Target, a nuclear transport factor 2 family protein from Bradyrhizobium: MTELPNLHPAAAASLEKWHAMIAGKDLGDLPSITHPEVVFHMPTAINPYHGIEPLVLTMSNAVQIFEEFSYHRQAATADGRNVVLEFSAKVGGKMAKGVDFIRFDGAGKIVELEVMMRPLSGAQALATEMAKRISGALPAESEVK
Starting binder, a 78-residue minibinder: SLRGFRKLLDFLIDLAEKYEDNDDVIDYVAYLIILVLDMVMYGNPSPTEEEVEKIKEEIEEEIEKIKARQRRRGRHHR

Co-folded model of the target and the binder:
């Protein structure tokens, strides 16, 4: 599992929790390994998202959207603070491959997550599937105040 | 109220399903979905009912232009 001997021990511990959450499709403990000022780059988003709340919302939906999800190659930077995890999945029946590029601080908290993804049809399917889930969480009728 | 965003996303989702086999239309619709999701996540003000209906009309007009361009390409390739 942790075949990244140069990864900082605190980051390695957080990464173990990350894998457990992804495998269980339950991101409820994600805040425990995440810095409050985390920056998150979703592959379909124009702008990055800031903070734990949008990260948890987005990742909680993403784990339900991705089917047949698997990690493959992985690497860490020499400073022990960054990891890249290659993945494959299906989204709306479309093939997708990508990377989760994760940066940790000295306490092992995630400070940045960047997800990059190919091909275009897979990324487009992700946008549609995310829209379905986000739309379902928005109010269907006008609220009177 | 986020009702305007809900209506736009539902409309765009319906379009993505309707045109799932039309790559040019899907490129356009997916781009719009991305824009609306970005506005939701950044807390932009939700469009009014009136604005939603005008936006839907503009989207449908653009889709018809896309389809017309595809018909011209098809005729020229024959």
């Amino acid at each position: 599992m942790t075949e990244l001997p140069n990864l900082h021990p605190a980051a390695a511990a957080s990464l173990e929790k990350w894998h457990a959450m992804i495998a269980g499709k339950d991101l409820g403990d994600l805040p425990s390994i995440t810095h409050p000022e985390v920056v998150f780059h979703m592959p379909t988003a124009i702008n990055p998202y800031h903070g734990i709340e949008p990260l948890v919302l987005t990742m909680s939906n993403a784990v339900q959207i991705f089917e047949e999800f698997s990690y493959h190659r992985q690497a860490a930077t020499a400073d022990g603070r960054n990891v890249v995890l290659e993945f494959s999945a299906k989204v709306g029946g479309k093939m997708a491959k990508g990377v989760d590029f994760i940066r940790f601080d000295g306490a092992g908290k995630i400070v940045e997550l960047e997800v990059m993804m190919r091909p275009l049809s897979g990324a487009q399917a992700l946008a549609t599937e995310m829209a379905k889930r986000i739309s379902g969480a928005l109010p269907a009728e006008s609220e009177v105040k | 109220s986020l009702r305007g965003f809900r209506k736009l996303l539902d409309f765009l989702i319906d379009l993505a399903e309707k045109y799932e086999d039309n790559d040019d239309v899907i490129d356009y619709v997916a781009y719009l979905i991305i824009l609306v999701l970005d506005m939701v996540m950044y807390g932009n003000p939700s469009p009014t009912e009136e604005e939603v209906e005008k936006i839907k009309e503009e989207i449908e007009e653009e889709i018809e232009k896309i389809k017309a361009r595809q018909r011209r390409r098809g005729r020229h390739h024959r």

The site on the target combines an oily helical stretch (A127, M130, A131, I134), polar neighbours (Q124, K132, S135), a loop from T44 to H50, and a tail from L138 to S142. K94 lies on a nearby strand. The binder meets it with two helices. Helix 1 runs along S135, K132 and the tail, while helix 2 covers the oily stretch and the loop. Every structure here, and every gain, loss or tie in binding, is computed; none has been measured.

The template is always the best design so far. A mutant that is predicted to improve on it becomes the next template.

### Trial 1: R6K/I26M

In the template, R6 on helix 1 packs on S135, L138 and A140, and hydrogen-bonds to S135 and to the backbone of S135 and L138. I26 on helix 2 only grazes Q124. Does R6K/I26M make this binder stickier to the target in the predictions?

Result: Yes, stickier by prediction, and both mutations enter the template. K6 keeps a hydrogen bond to the backbone of S135 and touches L138 and A140. M26 still only grazes Q124. K6 keeps the positive charge but makes fewer contacts, so the contacts don't explain the gain.

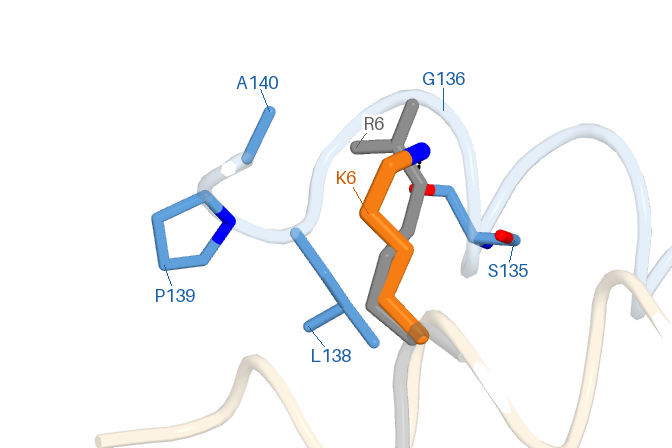
Close-up of R6K near S135, L138 and A140, with the old side chain gray, the new one orange and the target's residues blue. Here and below, any dashes link polar atoms that lie close in one sampled model; the description keeps to bonds found in a majority of the models.

### Trial 2: L9Y/L37D

L9 on helix 1 packs on S135. L37 on helix 2 sits against M130, A131 and I134. Might the L9Y/L37D variant be expected to bind the target more poorly?

Result: Yes, much poorer binding is expected, and the template stays. Y9 reaches A131, I134, S135 and L138, but D37 merely grazes I134. M41 also loses L57, and Y42 loses Y49. A likely reason is that a charged side chain suits the oily patch at 37 badly, though the pair was tested together.

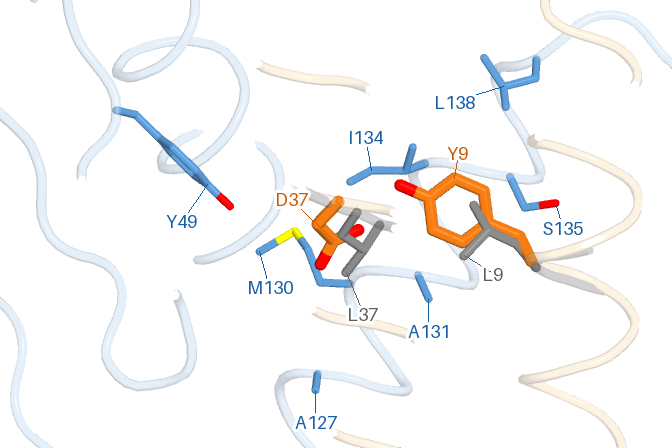
Close-up of L9Y and L37D beside M130, A131, I134 and S135.

### Trial 3: L37F/S46A

L37 is again the residue on M130, A131 and I134. S46 lies in a binder loop with no steady target contact. With the L37F/S46A variant, is the binder predicted to become less sticky toward the target?

Result: No, it is predicted to become stickier, and both mutations are carried forward. F37 packs on the target's M42, M130 and I134, giving up A131, while M41 loses P54. A46 still touches nothing steadily. The larger aromatic ring may suit this oily patch, but S46A came with it.

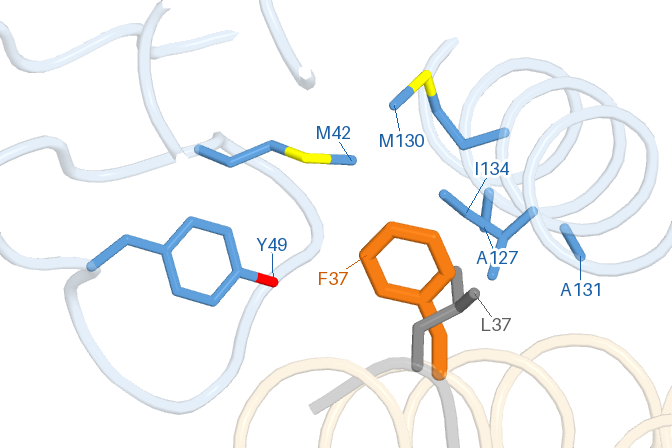
Close-up of L37F among M42, M130, A131 and I134.

### Trial 4: L2Q/E17D/D38S

L2 packs on L138 and P139 in the tail. E17 forms a salt bridge with K132. D38 hydrogen-bonds to N47 and packs on I46. Does L2Q/E17D/D38S make this binder stickier by prediction?

Result: No, far less sticky by prediction, so the template stays. Q2 keeps both tail contacts, but D17 hardly reaches K132 and S38 only grazes Y49. K6 loses its hydrogen bond to S135, and I34 and L35 lose I46. The shorter acid at 17 may weaken the charge pairing; the three mutations can't be separated.

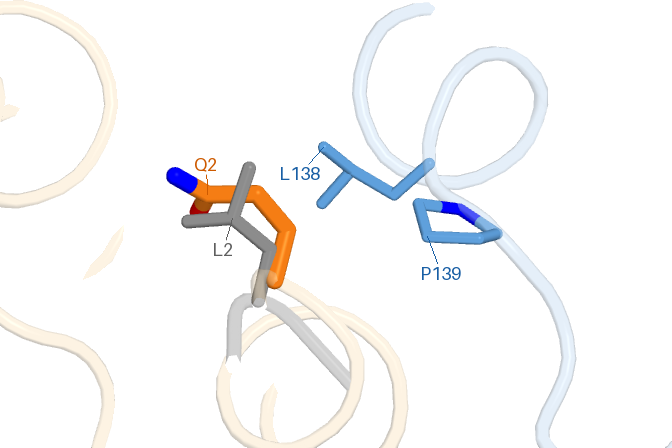
Close-up of L2Q beside L138 and P139.

### Trial 5: L2M/K7L

L2 is on L138 and P139, and K7 on helix 1 has no steady target contact. Might the L2M/K7L variant be expected to bind more poorly?

Result: No, predicted binding is about the same, and the template stays. M2 keeps L138 but drops P139, and L7 remains without a steady contact. Methionine is oily like leucine, which may be why little changes.

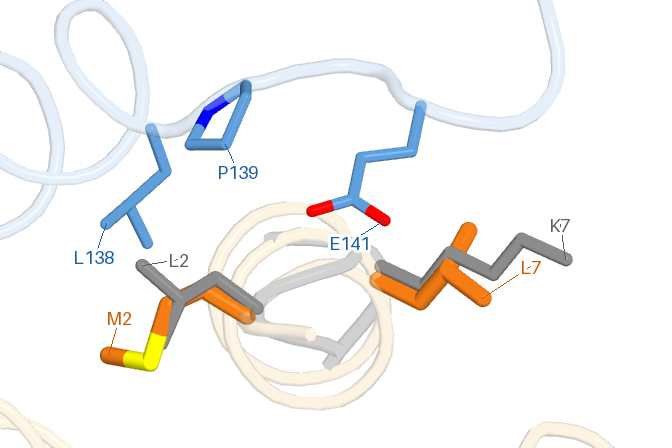
Close-up of L2M and K7L near L138, P139 and E141.

### Trial 6: L2Y/R3K/L35F/V40L

L2 packs on L138 and P139, R3 on A140 and E141, and L35 on I46. V40 grazes I134 and L138. If you can, please tell me: with the L2Y/R3K/L35F/V40L variant, is the binder predicted to become less sticky?

Result: Yes, far less sticky by prediction, and the template stays. Y2 and F35 keep their contacts, K3 keeps only E141, and L40 grazes only L138. K6 gains P139 and F37 gains A131, but K6 loses its hydrogen bond to S135, I33 loses A127 and I34 loses I46. The bulkier rings at 2 and 35 may disturb their neighbours.

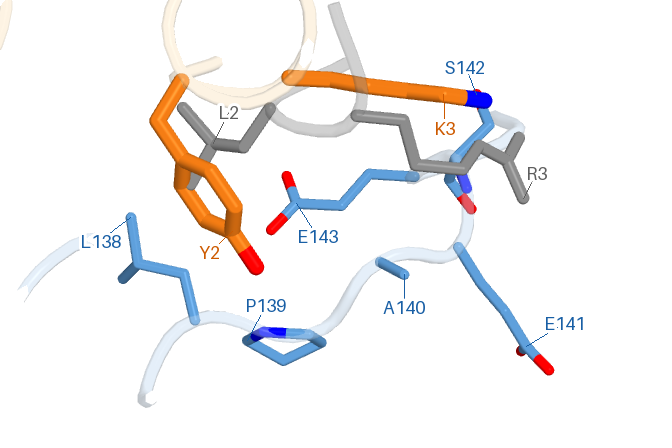
Close-up of L2Y and R3K along L138, P139, A140 and E141.

### Trial 7: M26V/M41I

M26 grazes Q124, and M41 on helix 2 packs on Y49. Does M26V/M41I make this binder stickier by prediction?

Result: No, far less sticky by prediction, and the template stays. The model can't place this mutant reliably on the target, so there are no dependable new contacts and no contact-based reason to offer.

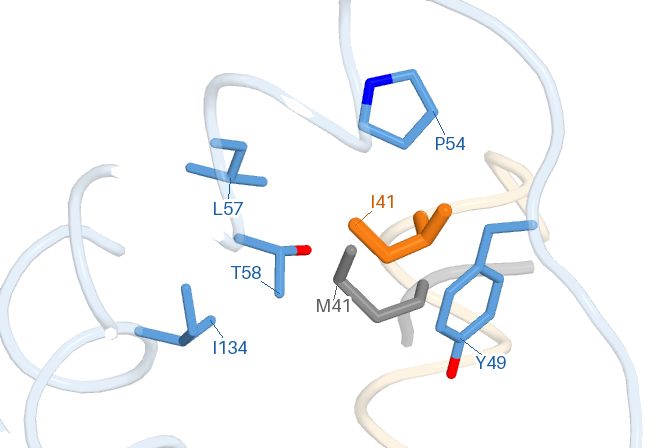
Close-up of M41I near Y49, P54 and L57.

### Trial 8: F37L/Y42N

F37 packs on M42, M130 and I134. Y42 packs on N47, P48 and Y49, and hydrogen-bonds to the backbone of P48. Might the F37L/Y42N variant be expected to bind more poorly?

Result: Yes, poorer binding is expected, and the template stays. L37 sits on M130, A131 and I134, and M41 gains P54. N42 only grazes P48 and Y49 and loses its hydrogen bond. Asparagine, small and without a ring, probably covers the loop less well.

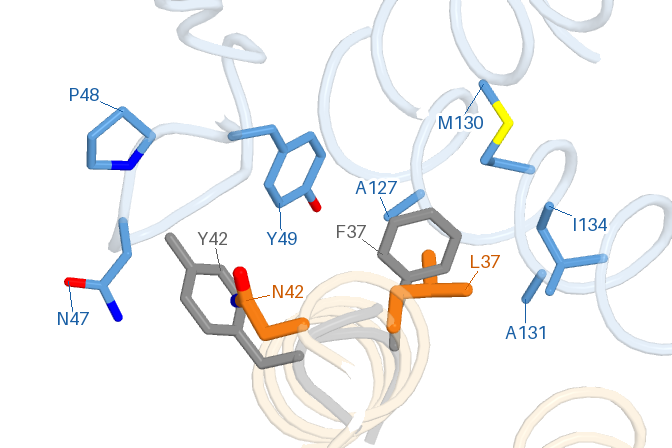
Close-up of F37L and Y42N near M130, I134, N47, P48 and Y49.

### Trial 9: I34S/F37L

I34 on helix 2 packs on T44, I46 and A127, while F37 holds M42, M130 and I134. With the I34S/F37L variant, does the binder become less sticky by prediction?

Result: No, about equally sticky by prediction, and the template stays. S34 hydrogen-bonds to the backbone of T44 and keeps I46, and L37 returns to M130, A131 and I134. A16 gains T128, E20 a salt bridge with K94, and M26 firmer contact with Q124, while D27 loses its hydrogen bond to Q124. These gains and losses may roughly cancel.

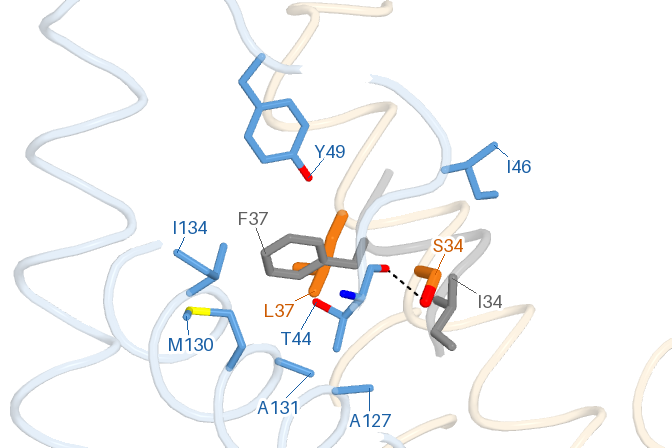
Close-up of I34S and F37L near T44, I46, M130 and I134.

### Trial 10: E17D/D27G/A30K/Y42G

E17 pairs with K132, D27 hydrogen-bonds to Q124, and A30 packs on Q124. Y42 covers N47, P48 and Y49 and hydrogen-bonds to the backbone of P48. Does E17D/D27G/A30K/Y42G make this binder stickier by prediction?

Result: No, far less sticky by prediction, and the template stays. The mutant has no trustworthy placement, so its contacts can't be read. Glycine offers neither the acid of D27 nor the ring of Y42, which may contribute.

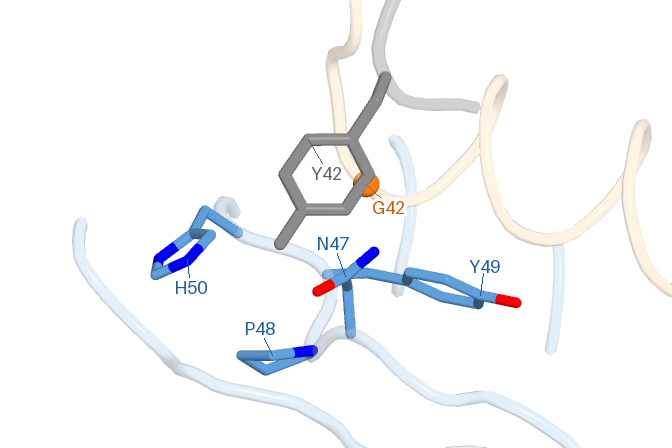
Close-up of Y42G beside N47, P48 and Y49.

### Trial 11: K7L/E20D/A30T/I55M

E20, in a loop, grazes K94, and A30 packs on Q124. K7 and I55 (on helix 3) have no steady target contact. Might the K7L/E20D/A30T/I55M variant be expected to bind more poorly?

Result: No, it is expected to bind better, and all four mutations join the template. D20 forms a salt bridge with K94, T30 stays on Q124, and L7 and M55 touch nothing steadily. R3 gains a hydrogen bond to the backbone of A140 and contact with S142, F37 gains Y49, and I34 loses A127. The new pairing of opposite charges at K94 may help.

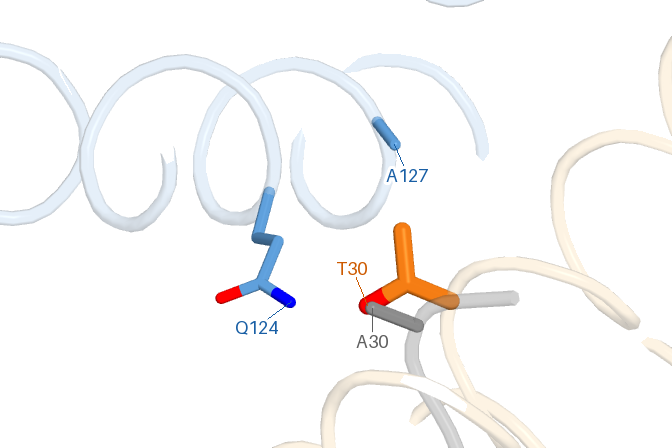
Close-up of A30T near Q124 and A127.

### Trial 12: I13V/I34N/V40I

I13 on helix 1 packs on A131 and K132, I34 packs on T44, and V40 grazes I134. With the I13V/I34N/V40I variant, is the binder predicted to become less sticky?

Result: No, it is predicted to become stickier, and all three mutations are carried forward. V13 keeps its contacts, and I40 grazes I134 and L138. N34 packs on T44 and A45 and hydrogen-bonds to T44, both side chain and backbone. L9 gains I134, A16 gains T128 and T30 gains T44; F37 loses M42 and Y49, and Y42 loses Y49. A polar side chain probably suits T44 well.

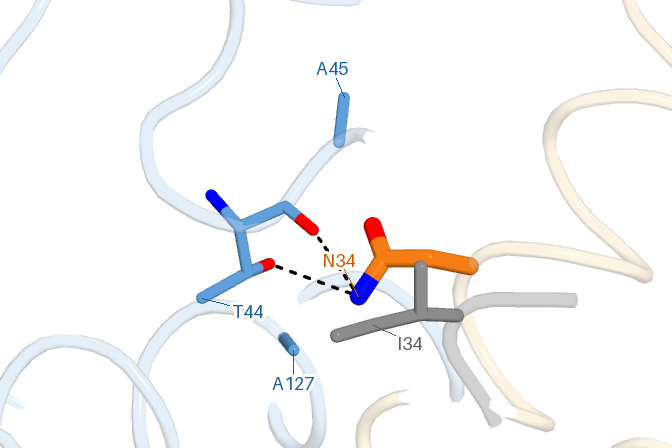
Close-up of I34N beside T44 and A45.

### Trial 13: K6P/M26F/D27N/M41Q

K6 packs on S135, L138 and A140 and hydrogen-bonds to S135 and its backbone. M26 packs on Q124, D27 hydrogen-bonds to Q124, and M41 packs on Y49 and L57. Does K6P/M26F/D27N/M41Q make this binder stickier by prediction?

Result: No, far less sticky by prediction, and the template stays. The model gives no dependable placement. Proline lacks lysine's charged, hydrogen-bonding end, one possible factor among four mutations.

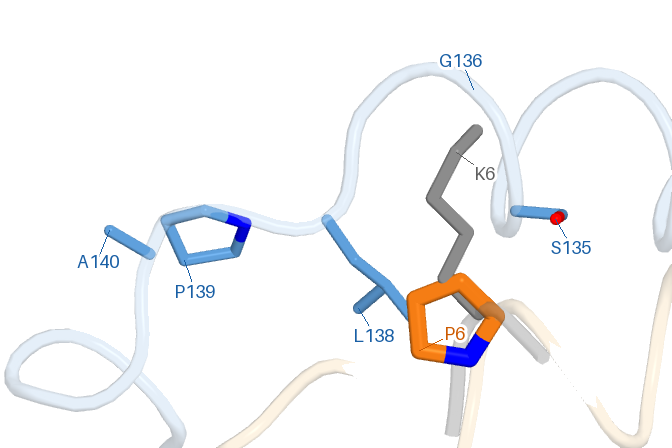
Close-up of K6P near S135, L138 and A140.

### Trial 14: L9W/D20E/F37Y

L9 packs on I134 and S135, D20 pairs with K94, and F37 packs on M130, A131 and I134. Might the L9W/D20E/F37Y variant be expected to bind more poorly?

Result: Yes, much poorer binding is expected, and the template stays. W9 adds A131, and E20 keeps the salt bridge. Y37 touches Y49 and I134 and hydrogen-bonds to T58, but leaves M130 and A131. D38 gains a hydrogen bond to Y49, I33 loses A131 and Y42 loses N47. Tyrosine's polar group may suit the oily patch less than phenylalanine does.

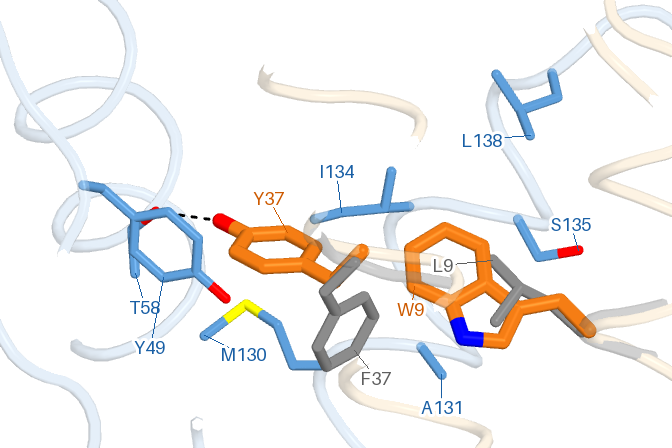
Close-up of L9W and F37Y near T58, M130, A131, I134 and S135.

### Trial 15: K6E/D20H

K6 holds S135, L138 and A140, with hydrogen bonds to S135 and its backbone. D20 pairs with K94. With the K6E/D20H variant, does the binder become less sticky by prediction?

Result: Yes, less sticky by prediction, and the template stays. E6 packs on P139, and its own backbone hydrogen-bonds to S135. H20 has no steady contact. L2 loses P139, and R3 loses the A140 backbone and S142. Losing the negative charge that faced K94 is a likely cost.

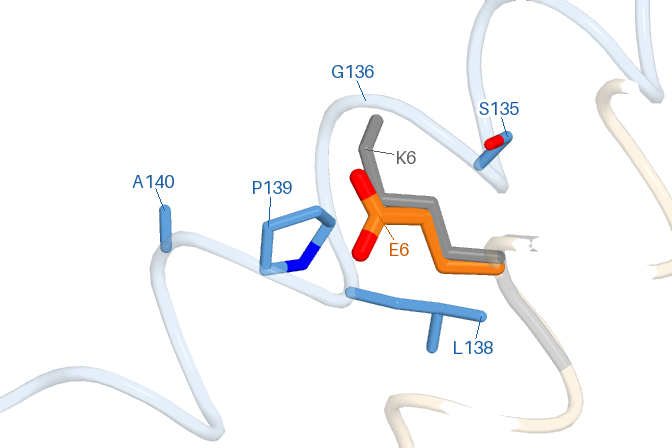
Close-up of K6E near S135, L138, P139 and A140.

### Trial 16: M26Y/N34M

M26 packs on Q124. N34 packs on T44 and A45 and hydrogen-bonds to T44 and its backbone. Does M26Y/N34M make this binder stickier by prediction?

Result: No, less sticky by prediction, and the template stays. Y26 keeps Q124, while M34 packs on T44 and A127 without the hydrogen bonds. F37 and D38 gain Y49 and Y42 gains P48, but L9 loses I134, A16 loses T128 and D20 loses K94. Methionine's side chain can't replace asparagine's polar contacts, a probable part of the loss.

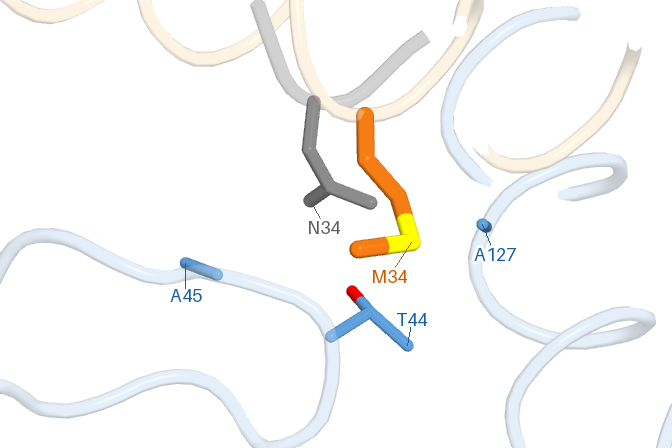
Close-up of N34M near T44, A45 and A127.

### Trial 17: K6M/A16G/E17N/N34D

K6 holds S135, L138 and A140, A16 packs on T128, E17 pairs with K132, and N34 is bonded to T44. Might the K6M/A16G/E17N/N34D variant be expected to bind more poorly?

Result: Yes, much poorer binding is expected, and the template stays. Again the placement is too uncertain to read contacts from. K6M and E17N each remove a charge, which may matter, but nothing here separates the four.

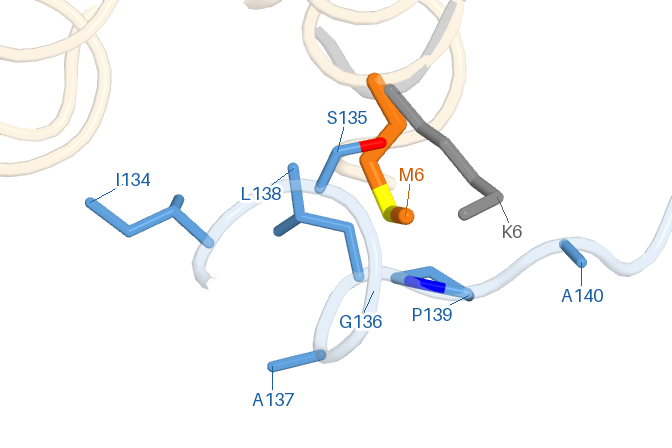
Close-up of K6M, laid onto the earlier design's pose, near S135, L138 and A140.

### Trial 18: R3T/D38K

R3 packs on E141 and S142 and hydrogen-bonds to the backbone of A140. D38 hydrogen-bonds to N47. With the R3T/D38K variant, is the binder predicted to become less sticky?

Result: Yes, less sticky by prediction, and the template stays. T3 keeps only E141, and K38 merely grazes N47 and Y49. N34's backbone gains a hydrogen bond to Y49, and Y42 gains one to the backbone of H50, but N34 loses its packing on T44, L35 loses I46 and M41 loses L57. Threonine lacks the positive charge that arginine sets beside E141, a plausible cost.

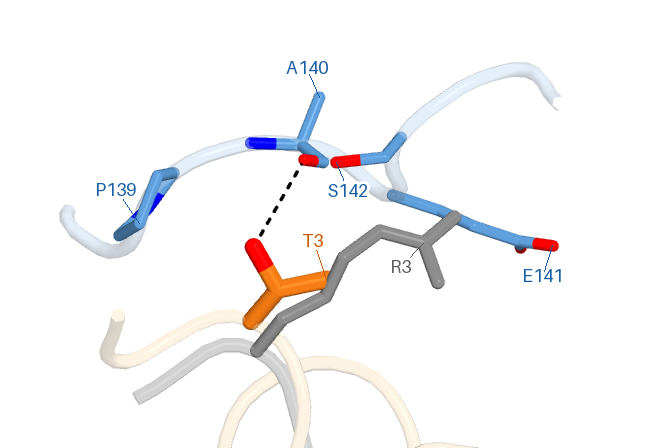
Close-up of R3T near A140, E141 and S142.

### What this target wants from a binder

The best design overall is the template that came out of trial 12, predicted to bind far better than the starting binder.

Final binder: SLRGFKLLLDFLVDLAEKYDDNDDVMDYVTYLINLVFDMIMYGNPAPTEEEVEKMKEEIEEEIEKIKARQRRRGRHHR

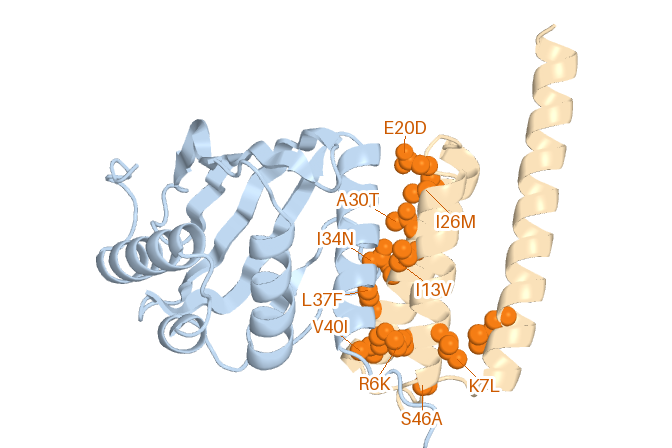
The whole final complex, with the target pale blue, the binder pale orange and the side chains that differ from the start as orange spheres.

The predictions favor an oily side chain at position 37, against M130, A131 and I134. Phenylalanine is in the best design, and leucine may be nearly as good; the mutants with aspartate or tyrosine there fared much worse. Position 2 favors a modest oily residue on the tail, leucine or methionine. L9 and M41 are best left alone, since every mutant that changed them lost ground.

Charge and polarity matter around this core. The predictions favor lysine at 6 by S135, arginine at 3 by E141, glutamate at 17 for K132, and an acid at 20 for K94. At 34, asparagine suits T44, while serine about held its own alongside another mutation. D27, D38 and Y42 serve Q124, N47 and the P48 loop, and no replacement tried there came out ahead.

What to avoid, then, is charge in the oily patch, lost charge partners at K94 and K132, and small replacements for Y42. Most mutations were tested in groups, so these are leanings for single positions, not proofs.